# Side-chain swaps in a nanobody directed at a tick AMP-binding enzyme domain

The starting design was a 122-residue nanobody (VHH) modelled against an AMP-binding enzyme C-terminal domain-containing protein from hard ticks (Ixodidae). All structures and changes in binding described here were computed, and none was checked by experiment.

Target sequence: MDNQVVPAEVEEILQQHPDVLQAAVVGIPHAEYGEAARAFVVLKEGVPLTTEAQVESKKRQLMEYMESLVSTPKQLHGGVEFVAAIPQTDTAKHNRRQLREAYLQKTDPESVLKETE

Starting design: QVQLVESGGGLVQAGASLRLSCAASGSISNYLIRAMGWYRQAPGKQRELVAAISSYTPKTNYADSVKGRFTISRDRAKNMVYLQMNSLKPEDTAVYYCNFGLYGDGKWFDSWGQGTQVTVSS

A model of the two together, with the target as the first chain:
């Protein structure tokens, strides 16, 4: 049984969601699954995200969307994070390694960064 | 490799408005941006947060001294951040610095602009 996350497959399905412009998926360590998918999502222009409640609701909506479409290992057990843009490599491809490293390097930057999430 | 350039500072009278802008250039697309903000430093004082905004969510944070008078905003497509400063007071006189919180080169770090002077006369 393969427990590794296959980012491109999960990304492709996520990007079919009507509110999603781009998605980058990385595998992160998970106590129950060994490795779980975490999605970094750029939403389409015009999707309403003017409150923190709307942000949390949209994260849940995307997690449930994947739950309805894919088997348990491919579900977003690592969560969803919204970003303004997916960082690029020097060749203009999605830099998944950087996203994973940023997530795993849970340094608590002072004040403003902590409070803004 | 990321350069931040502030503009829009100047000398104004109390009660006036100014709008500061900050542009990011260089290798910005190689970095994950967490937050953007404005800090200020008056002579003889420590640099203090003025306002910060999340790179994507609506979350903001303002210093108590500027709430209701200053508004931070951003242009996601252009990597720009703005500070609209209304009802300026002499106490707002300071050098204002743009700040981006970034991830790259294996670490989280802050990038800073060179600063723009805001002087409010009574």
């Amino acid at each position: 049984m393969d427990n590794q996350v296959v980012p491109a497959e999960v990304e492709e399905i996520l990007q079919q969601h009507p509110d999603v412009l781009q998605a980058a998926v990385v595998g992160i360590p998970h106590a129950e699954y060994g490795e779980a998918a975490r999605a970094f999502v750029v939403l389409k222009e015009g999707v309403p995200l003017t409150t923190e409640a709307q942000v949390e609701s949209k994260k849940r909506q995307l997690m449930e969307y994947m739950e309805s479409l894919v088997s348990t290992p491919k579900q977003l057990h690592g969560g969803v994070e919204f970003v303004a843009a997916i960082p690029q490599t020097d060749t203009a491809k999605h830099n998944r390694r950087q996203l994973r490293e940023a997530y795993l390097q849970k340094t608590d930057p002072e004040s403003v960064l902590k409070e803004t999430e | 490799q990321v350069q931040l350039v502030e503009s829009g500072g100047g000398l104004v009278q109390a009660g006036a408005s100014l709008r500061l802008s900050c542009a990011a250039s260089g290798s910005i697309s190689n970095y994950l941006i967490r937050a953007m903000g404005w800090y200020r430093q008056a002579p003889g004082k420590q640099r203090e947060l003025v306002a910060a905004i999340s790179s994507y969510t609506p979350k903001t944070n303002y210093a108590d001294s500027v709430k209701g008078r200053f508004t931070i905003s951003r242009d996601r497509a252009k990597n720009m951040v703005y500070l609209q400063m209304n009802s300026l007071k002499p106490e707002d006189t300071a050098v204002y610095y743009c700040n981006f919180g970034l991830y790259g080169d294996g670490k989280w770090f802050d990038s800073w602009g060179q600063g723009t002077q805001v002087t409010v006369s009574s």

Residues are numbered sequentially along each chain, not by an antibody scheme. All three binding loops (CDRs) met the target. In CDR1, Leu32 rested on target Val83, Pro87 and Leu99, while Ser29 and Asn30 hydrogen-bonded to target Gln88. In CDR2, Tyr56 lay against target Phe82 and Val83, and residues 57 to 59 followed the target's surface from Leu49 to Val55. In CDR3, Tyr103 and Trp108 covered the helix around target Ala102.

## Round 1: S29P/S55G

The S29P/S55G variant's predicted affinity for the target decreased. Binder Ser29 had shared a backbone hydrogen bond with target Gln88, and binder Ser55 had grazed target Ala84. The variant could not be placed reliably. Proline restricts the backbone and lacks an amide hydrogen, whereas glycine adds flexibility, so either swap may have unsettled its loop. The starting design remained the running best.

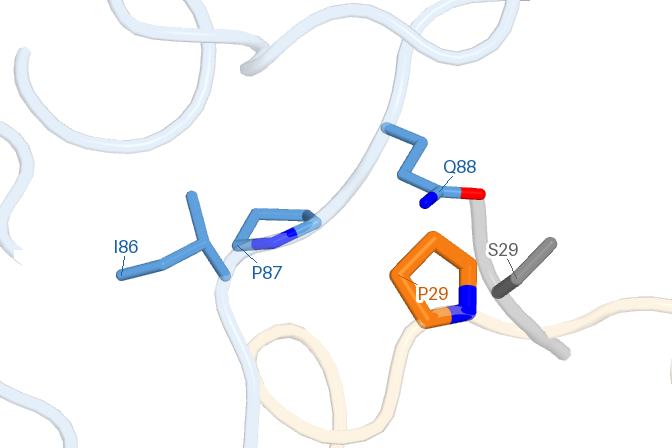
S29P overlaid on the earlier pose, with the old side chain gray, the new one orange and target Ile86, Pro87 and Gln88 blue. In every panel, a dashed line is a polar contact in that particular model; only those that persist from model to model count as bonds in the text.

## Round 2: K59I

The K59I variant was predicted to bind more avidly than the running best. Binder Lys59 had formed a salt bridge with target Glu52 and a hydrogen bond to the backbone of target Glu115. Isoleucine instead packed against target Glu52 and Leu113, and binder Asn61 gained contact with target Val112 and Lys114. Nonpolar packing may have been worth more than polar bonds that compete with water. K59I was carried forward.

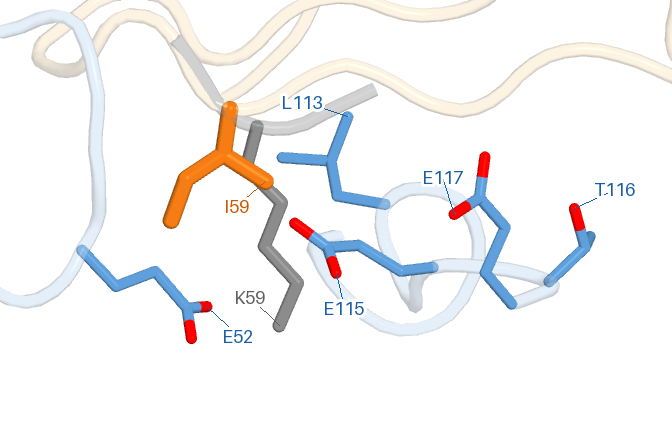
K59I with target Glu52, Leu113 and Glu115.

## Round 3: L32Q/I53L

Put simply, L32Q/I53L made the modelled binder stick far less tightly. Binder Leu32 had sat on target Pro87 and Leu99, while binder Ile53 only brushed target Leu113. No dependable pose emerged. A polar glutamine on a hydrophobic patch is a plausible cause, although neither swap was tested alone. Both were dropped.

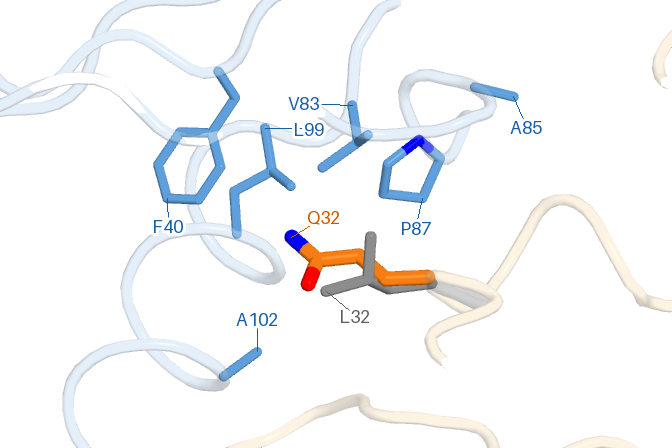
L32Q overlaid on the earlier pose, with target Val83, Pro87 and Leu99.

## Round 4: S55A

The S55A variant's computed affinity was maintained. Alanine, like serine, made only glancing contact from CDR2 with target Ala84, suggesting that the hydroxyl contributed little. Binder Asn61 and Arg76 lost contact with target Lys114 and Ala84, respectively, at no evident cost. Serine was retained.

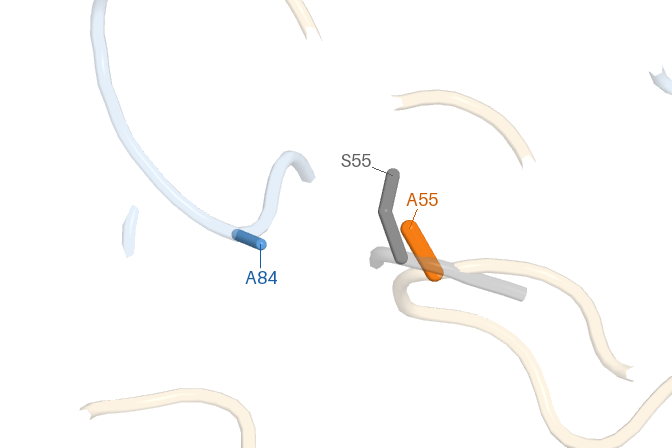
S55A beside target Ala84.

## Round 5: L32F

The L32F variant was expected to bind far less avidly than the running best. Leucine had fitted against target Pro87 and Leu99, but phenylalanine left the binder's position uncertain. Hydrophobicity alone was apparently insufficient, perhaps because the rigid ring was too large for this patch. Leucine stayed.

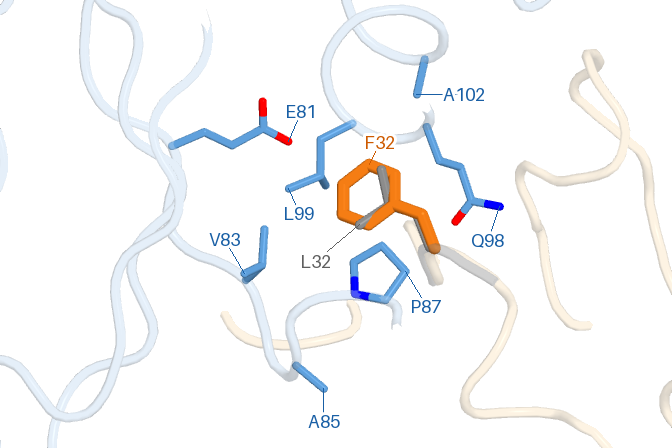
L32F with target Val83, Pro87 and Leu99.

## Round 6: P58D

In plain terms, P58D was predicted to tighten binding. Binder Pro58 had leaned on target Leu49 and Thr50. Aspartate kept the latter contact and formed a backbone-to-backbone hydrogen bond with target Leu49. Binder Thr57 also reached that leucine, and binder Ile59 reached target Thr50 and Thr51. The gain may have come from restoring the backbone NH that proline lacks, more than from the charge. P58D joined K59I.

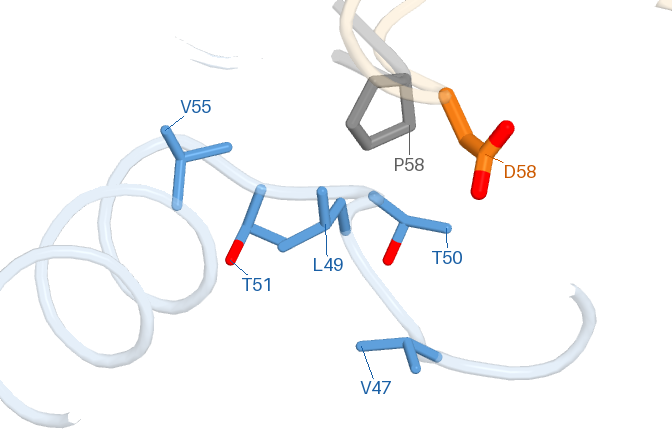
P58D with target Leu49, Thr50 and Thr51.

## Round 7: S29D/Y31S

The S29D/Y31S variant's modelled affinity fell sharply. In CDR1, Ser29 had bonded through its backbone to target Gln88, while Tyr31 skimmed target Pro87 and Gln98. Without a trustworthy pose, the cause remained open: the new charge may have been unfavorable, or the tyrosine may have supported the loop. Neither swap was kept.

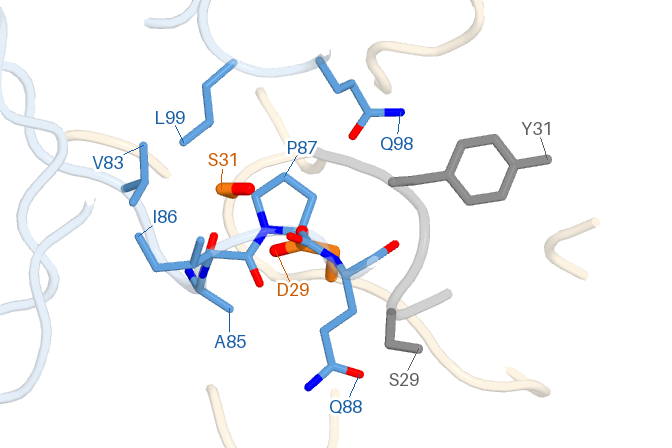
S29D/Y31S overlaid on the earlier pose, with target Pro87, Gln88 and Gln98.

## Round 8: I53V/I59L

The I53V/I59L variant was predicted to bind less avidly than the running best. Binder Val53 lightly touched target Leu113, where isoleucine had lacked a consistent contact. Binder Leu59 kept target Thr51 and Glu52 but lost Thr50. Isoleucine's branching near the backbone may suit position 59 better, although I53V could also have been responsible. Both isoleucines stayed.

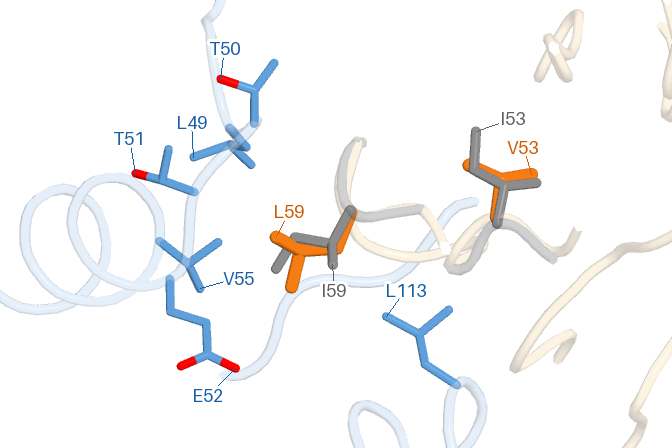
I53V/I59L with target Thr50, Thr51, Glu52 and Leu113.

## Round 9: T57V

Put simply, T57V made the modelled binder stick more tightly. Both side chains lay against target Leu49 and Val55. Valine has nearly the shape of threonine, with a methyl replacing the hydroxyl, so it probably matched these nonpolar partners better without needing more room. T57V was carried forward.

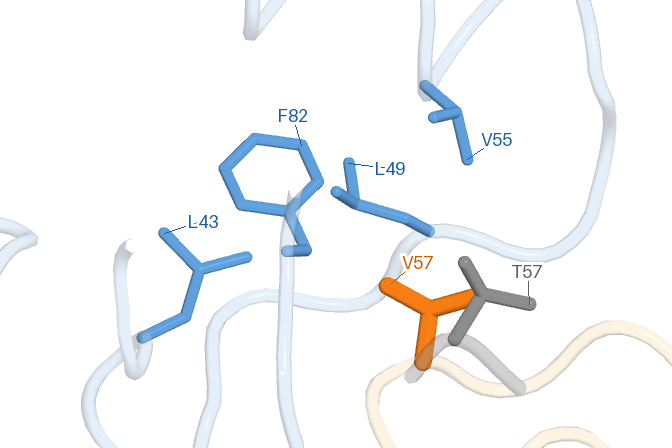
T57V with target Leu43, Leu49, Val55 and Phe82.

## Round 10: R34N

The R34N variant's predicted affinity decreased greatly. Arg34 in CDR1 had rested on target Pro109, and the variant could not be positioned with confidence. Because target Asp108 and Glu110 flank that proline, a short, neutral asparagine may have sacrificed both reach and charge attraction. Arginine was retained.

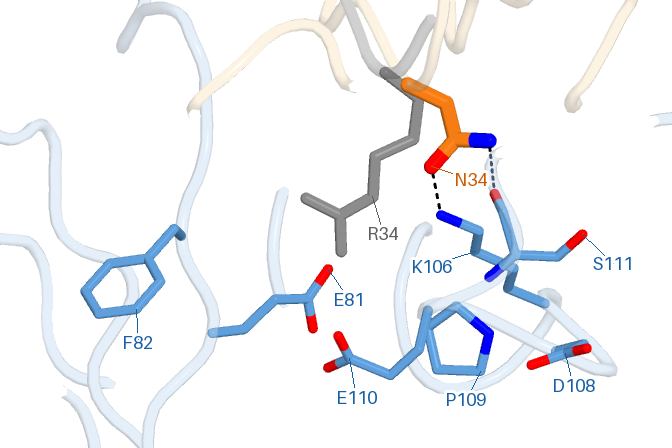
R34N with target Asp108, Pro109 and Glu110.

## Round 11: S55A

S55A, now on a binder carrying T57V/P58D/K59I, gave a variant expected to bind about as well as the running best. The side chain again scarcely met target Ala84. Binder Arg34 gained contact with target Glu110, while binder Leu32 lost target Pro87. The swap was not adopted.

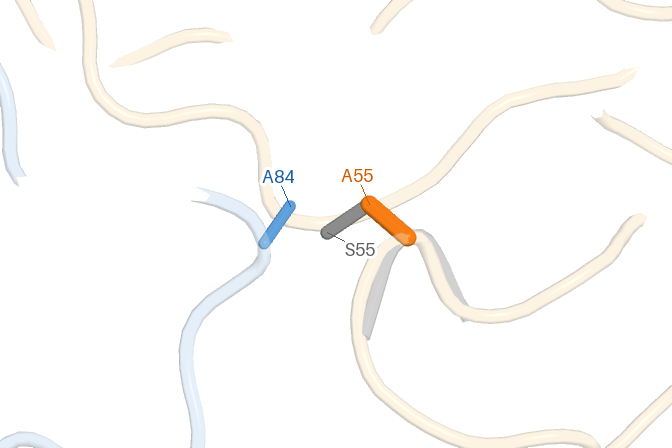
S55A next to target Ala84.

## Round 12: G104N

In short, G104N was predicted to loosen binding. Gly104 in CDR3 had hardly touched target Gln98, whereas asparagine hydrogen-bonded to it. However, neighboring binder Tyr103 lost its packing against target Glu101 and Gln105 and its hydrogen bond to the latter. The new bond apparently did not repay that disturbance, and glycine stayed.

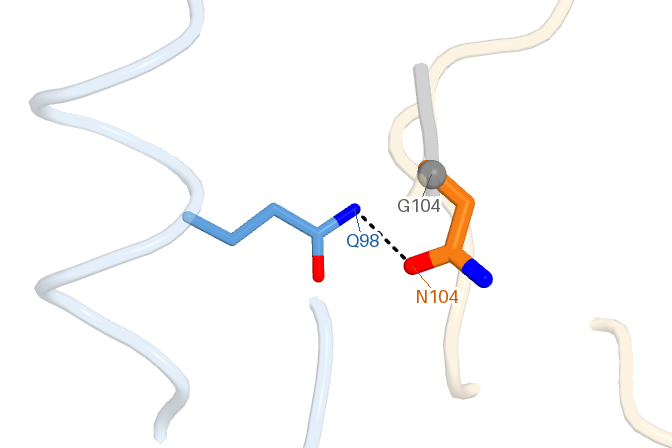
G104N beside target Gln98.

## Round 13: D58P

The D58P variant's computed affinity decreased. The restored proline touched target Leu49, Thr50, Thr51 and Val55 but gave up the backbone hydrogen bond. Binder Val57 lost target Leu49, and binder Ile59 lost target Thr50 and Thr51. This mirrored round 6, suggesting that the bond helped seat the whole segment. The reversal was discarded.

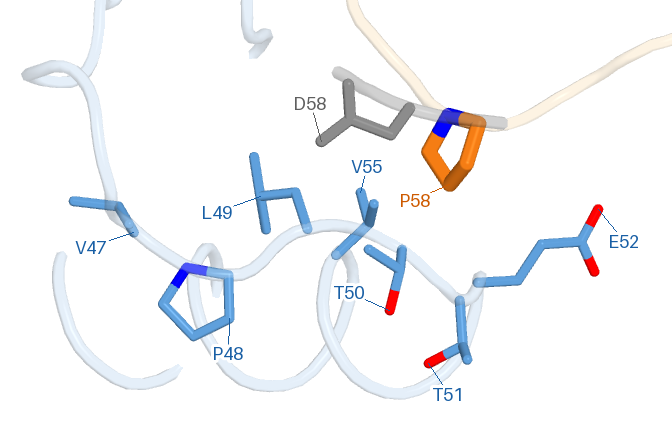
D58P with target Leu49, Thr50, Thr51 and Val55.

## Round 14: L32H/I59Y

The L32H/I59Y variant was predicted to bind far less avidly than the running best. Binder Leu32 had covered target Val83, Pro87 and Leu99, and binder Ile59 had lain along target Thr50, Thr51 and Glu52. No reliable pose was obtained. Earlier losses at position 32 make histidine a suspect, but the bulky tyrosine may also have interfered. Both were dropped.

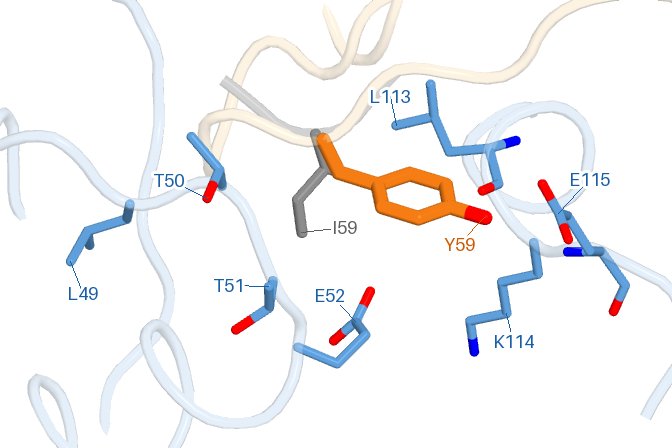
I59Y overlaid on the earlier pose, with target Thr50, Thr51, Glu52 and Leu113.

## Round 15: V57L

Put simply, V57L made the modelled binder stick much less tightly. Leucine retained target Leu49 and Val55 and also reached Phe82, but binder Ile59 lost target Thr50 and Thr51. The longer side chain may have propped the loop away from the surface. Valine stayed.

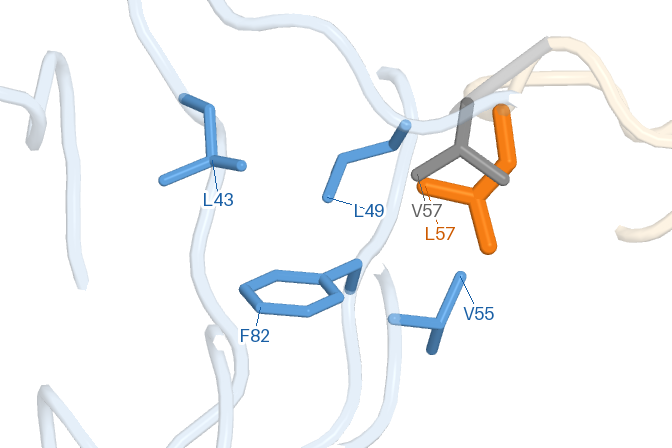
V57L with target Leu49, Val55 and Phe82.

## Round 16: D58R/D110N

The D58R/D110N variant's predicted affinity increased. Binder Arg58 no longer packed against target Thr50, but kept the backbone bond to target Leu49 and engaged target Glu45 through a salt bridge and a hydrogen bond to its backbone. In CDR3, Asn110 grazed target Pro109, where aspartate had made no lasting contact. Binder Leu32 lost target Pro87, and binder Trp108 lost its hydrogen bond to target Ala102. The new bonds offer an explanation, but the two swaps' contributions were not separated. Both were kept.

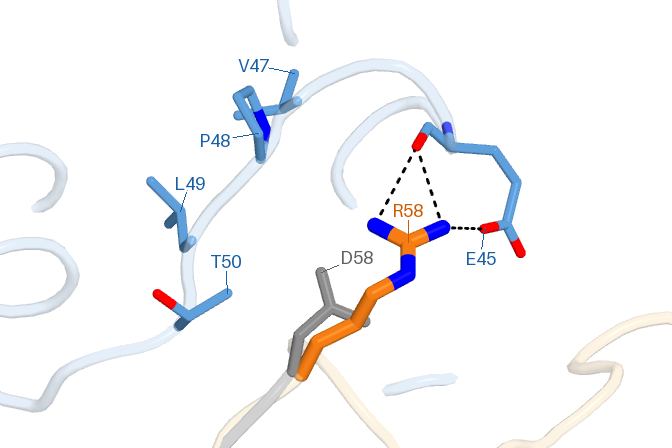
D58R with target Glu45, Leu49 and Thr50.

## The final design and what the predictions favor

The best design carried T57V/P58R/K59I/D110N and was predicted to bind far better than the starting design, with moderate confidence in its interface.

Final design: QVQLVESGGGLVQAGASLRLSCAASGSISNYLIRAMGWYRQAPGKQRELVAAISSYVRITNYADSVKGRFTISRDRAKNMVYLQMNSLKPEDTAVYYCNFGLYGDGKWFNSWGQGTQVTVSS

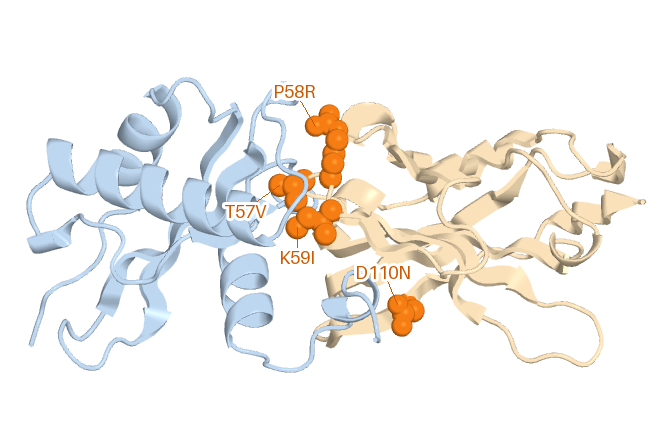
The whole final complex, with the target pale blue, the binder pale orange and side chains differing from the start as orange spheres.

The predictions favored a closely fitted CDR2: valine at 57 against target Leu49 and Val55, a residue at 58 whose backbone can bond to target Leu49, and isoleucine at 59 along target Thr50 to Glu52. Positive side chains appeared to suit two acidic sites, with binder Arg58, Arg74 and Arg76 pairing with target Glu45, and binder Arg34 with target Asp108. The favored design also kept binder Leu32 and Tyr56 on the hydrophobic surface around target Val83, and binder Tyr103 and Trp108 around target Ala102, with glycine at binder position 104. Binder position 55 accepted serine or alanine.

On the binder, the predictions argued against proline at 58, leucine at 57, phenylalanine at 32 and asparagine at 34 or 104. Polar residues at 32 and changes at 29, 31 or 53 also fared poorly, though only in paired swaps. Overall, they favored side chains that fitted without costing neighboring residues their contacts.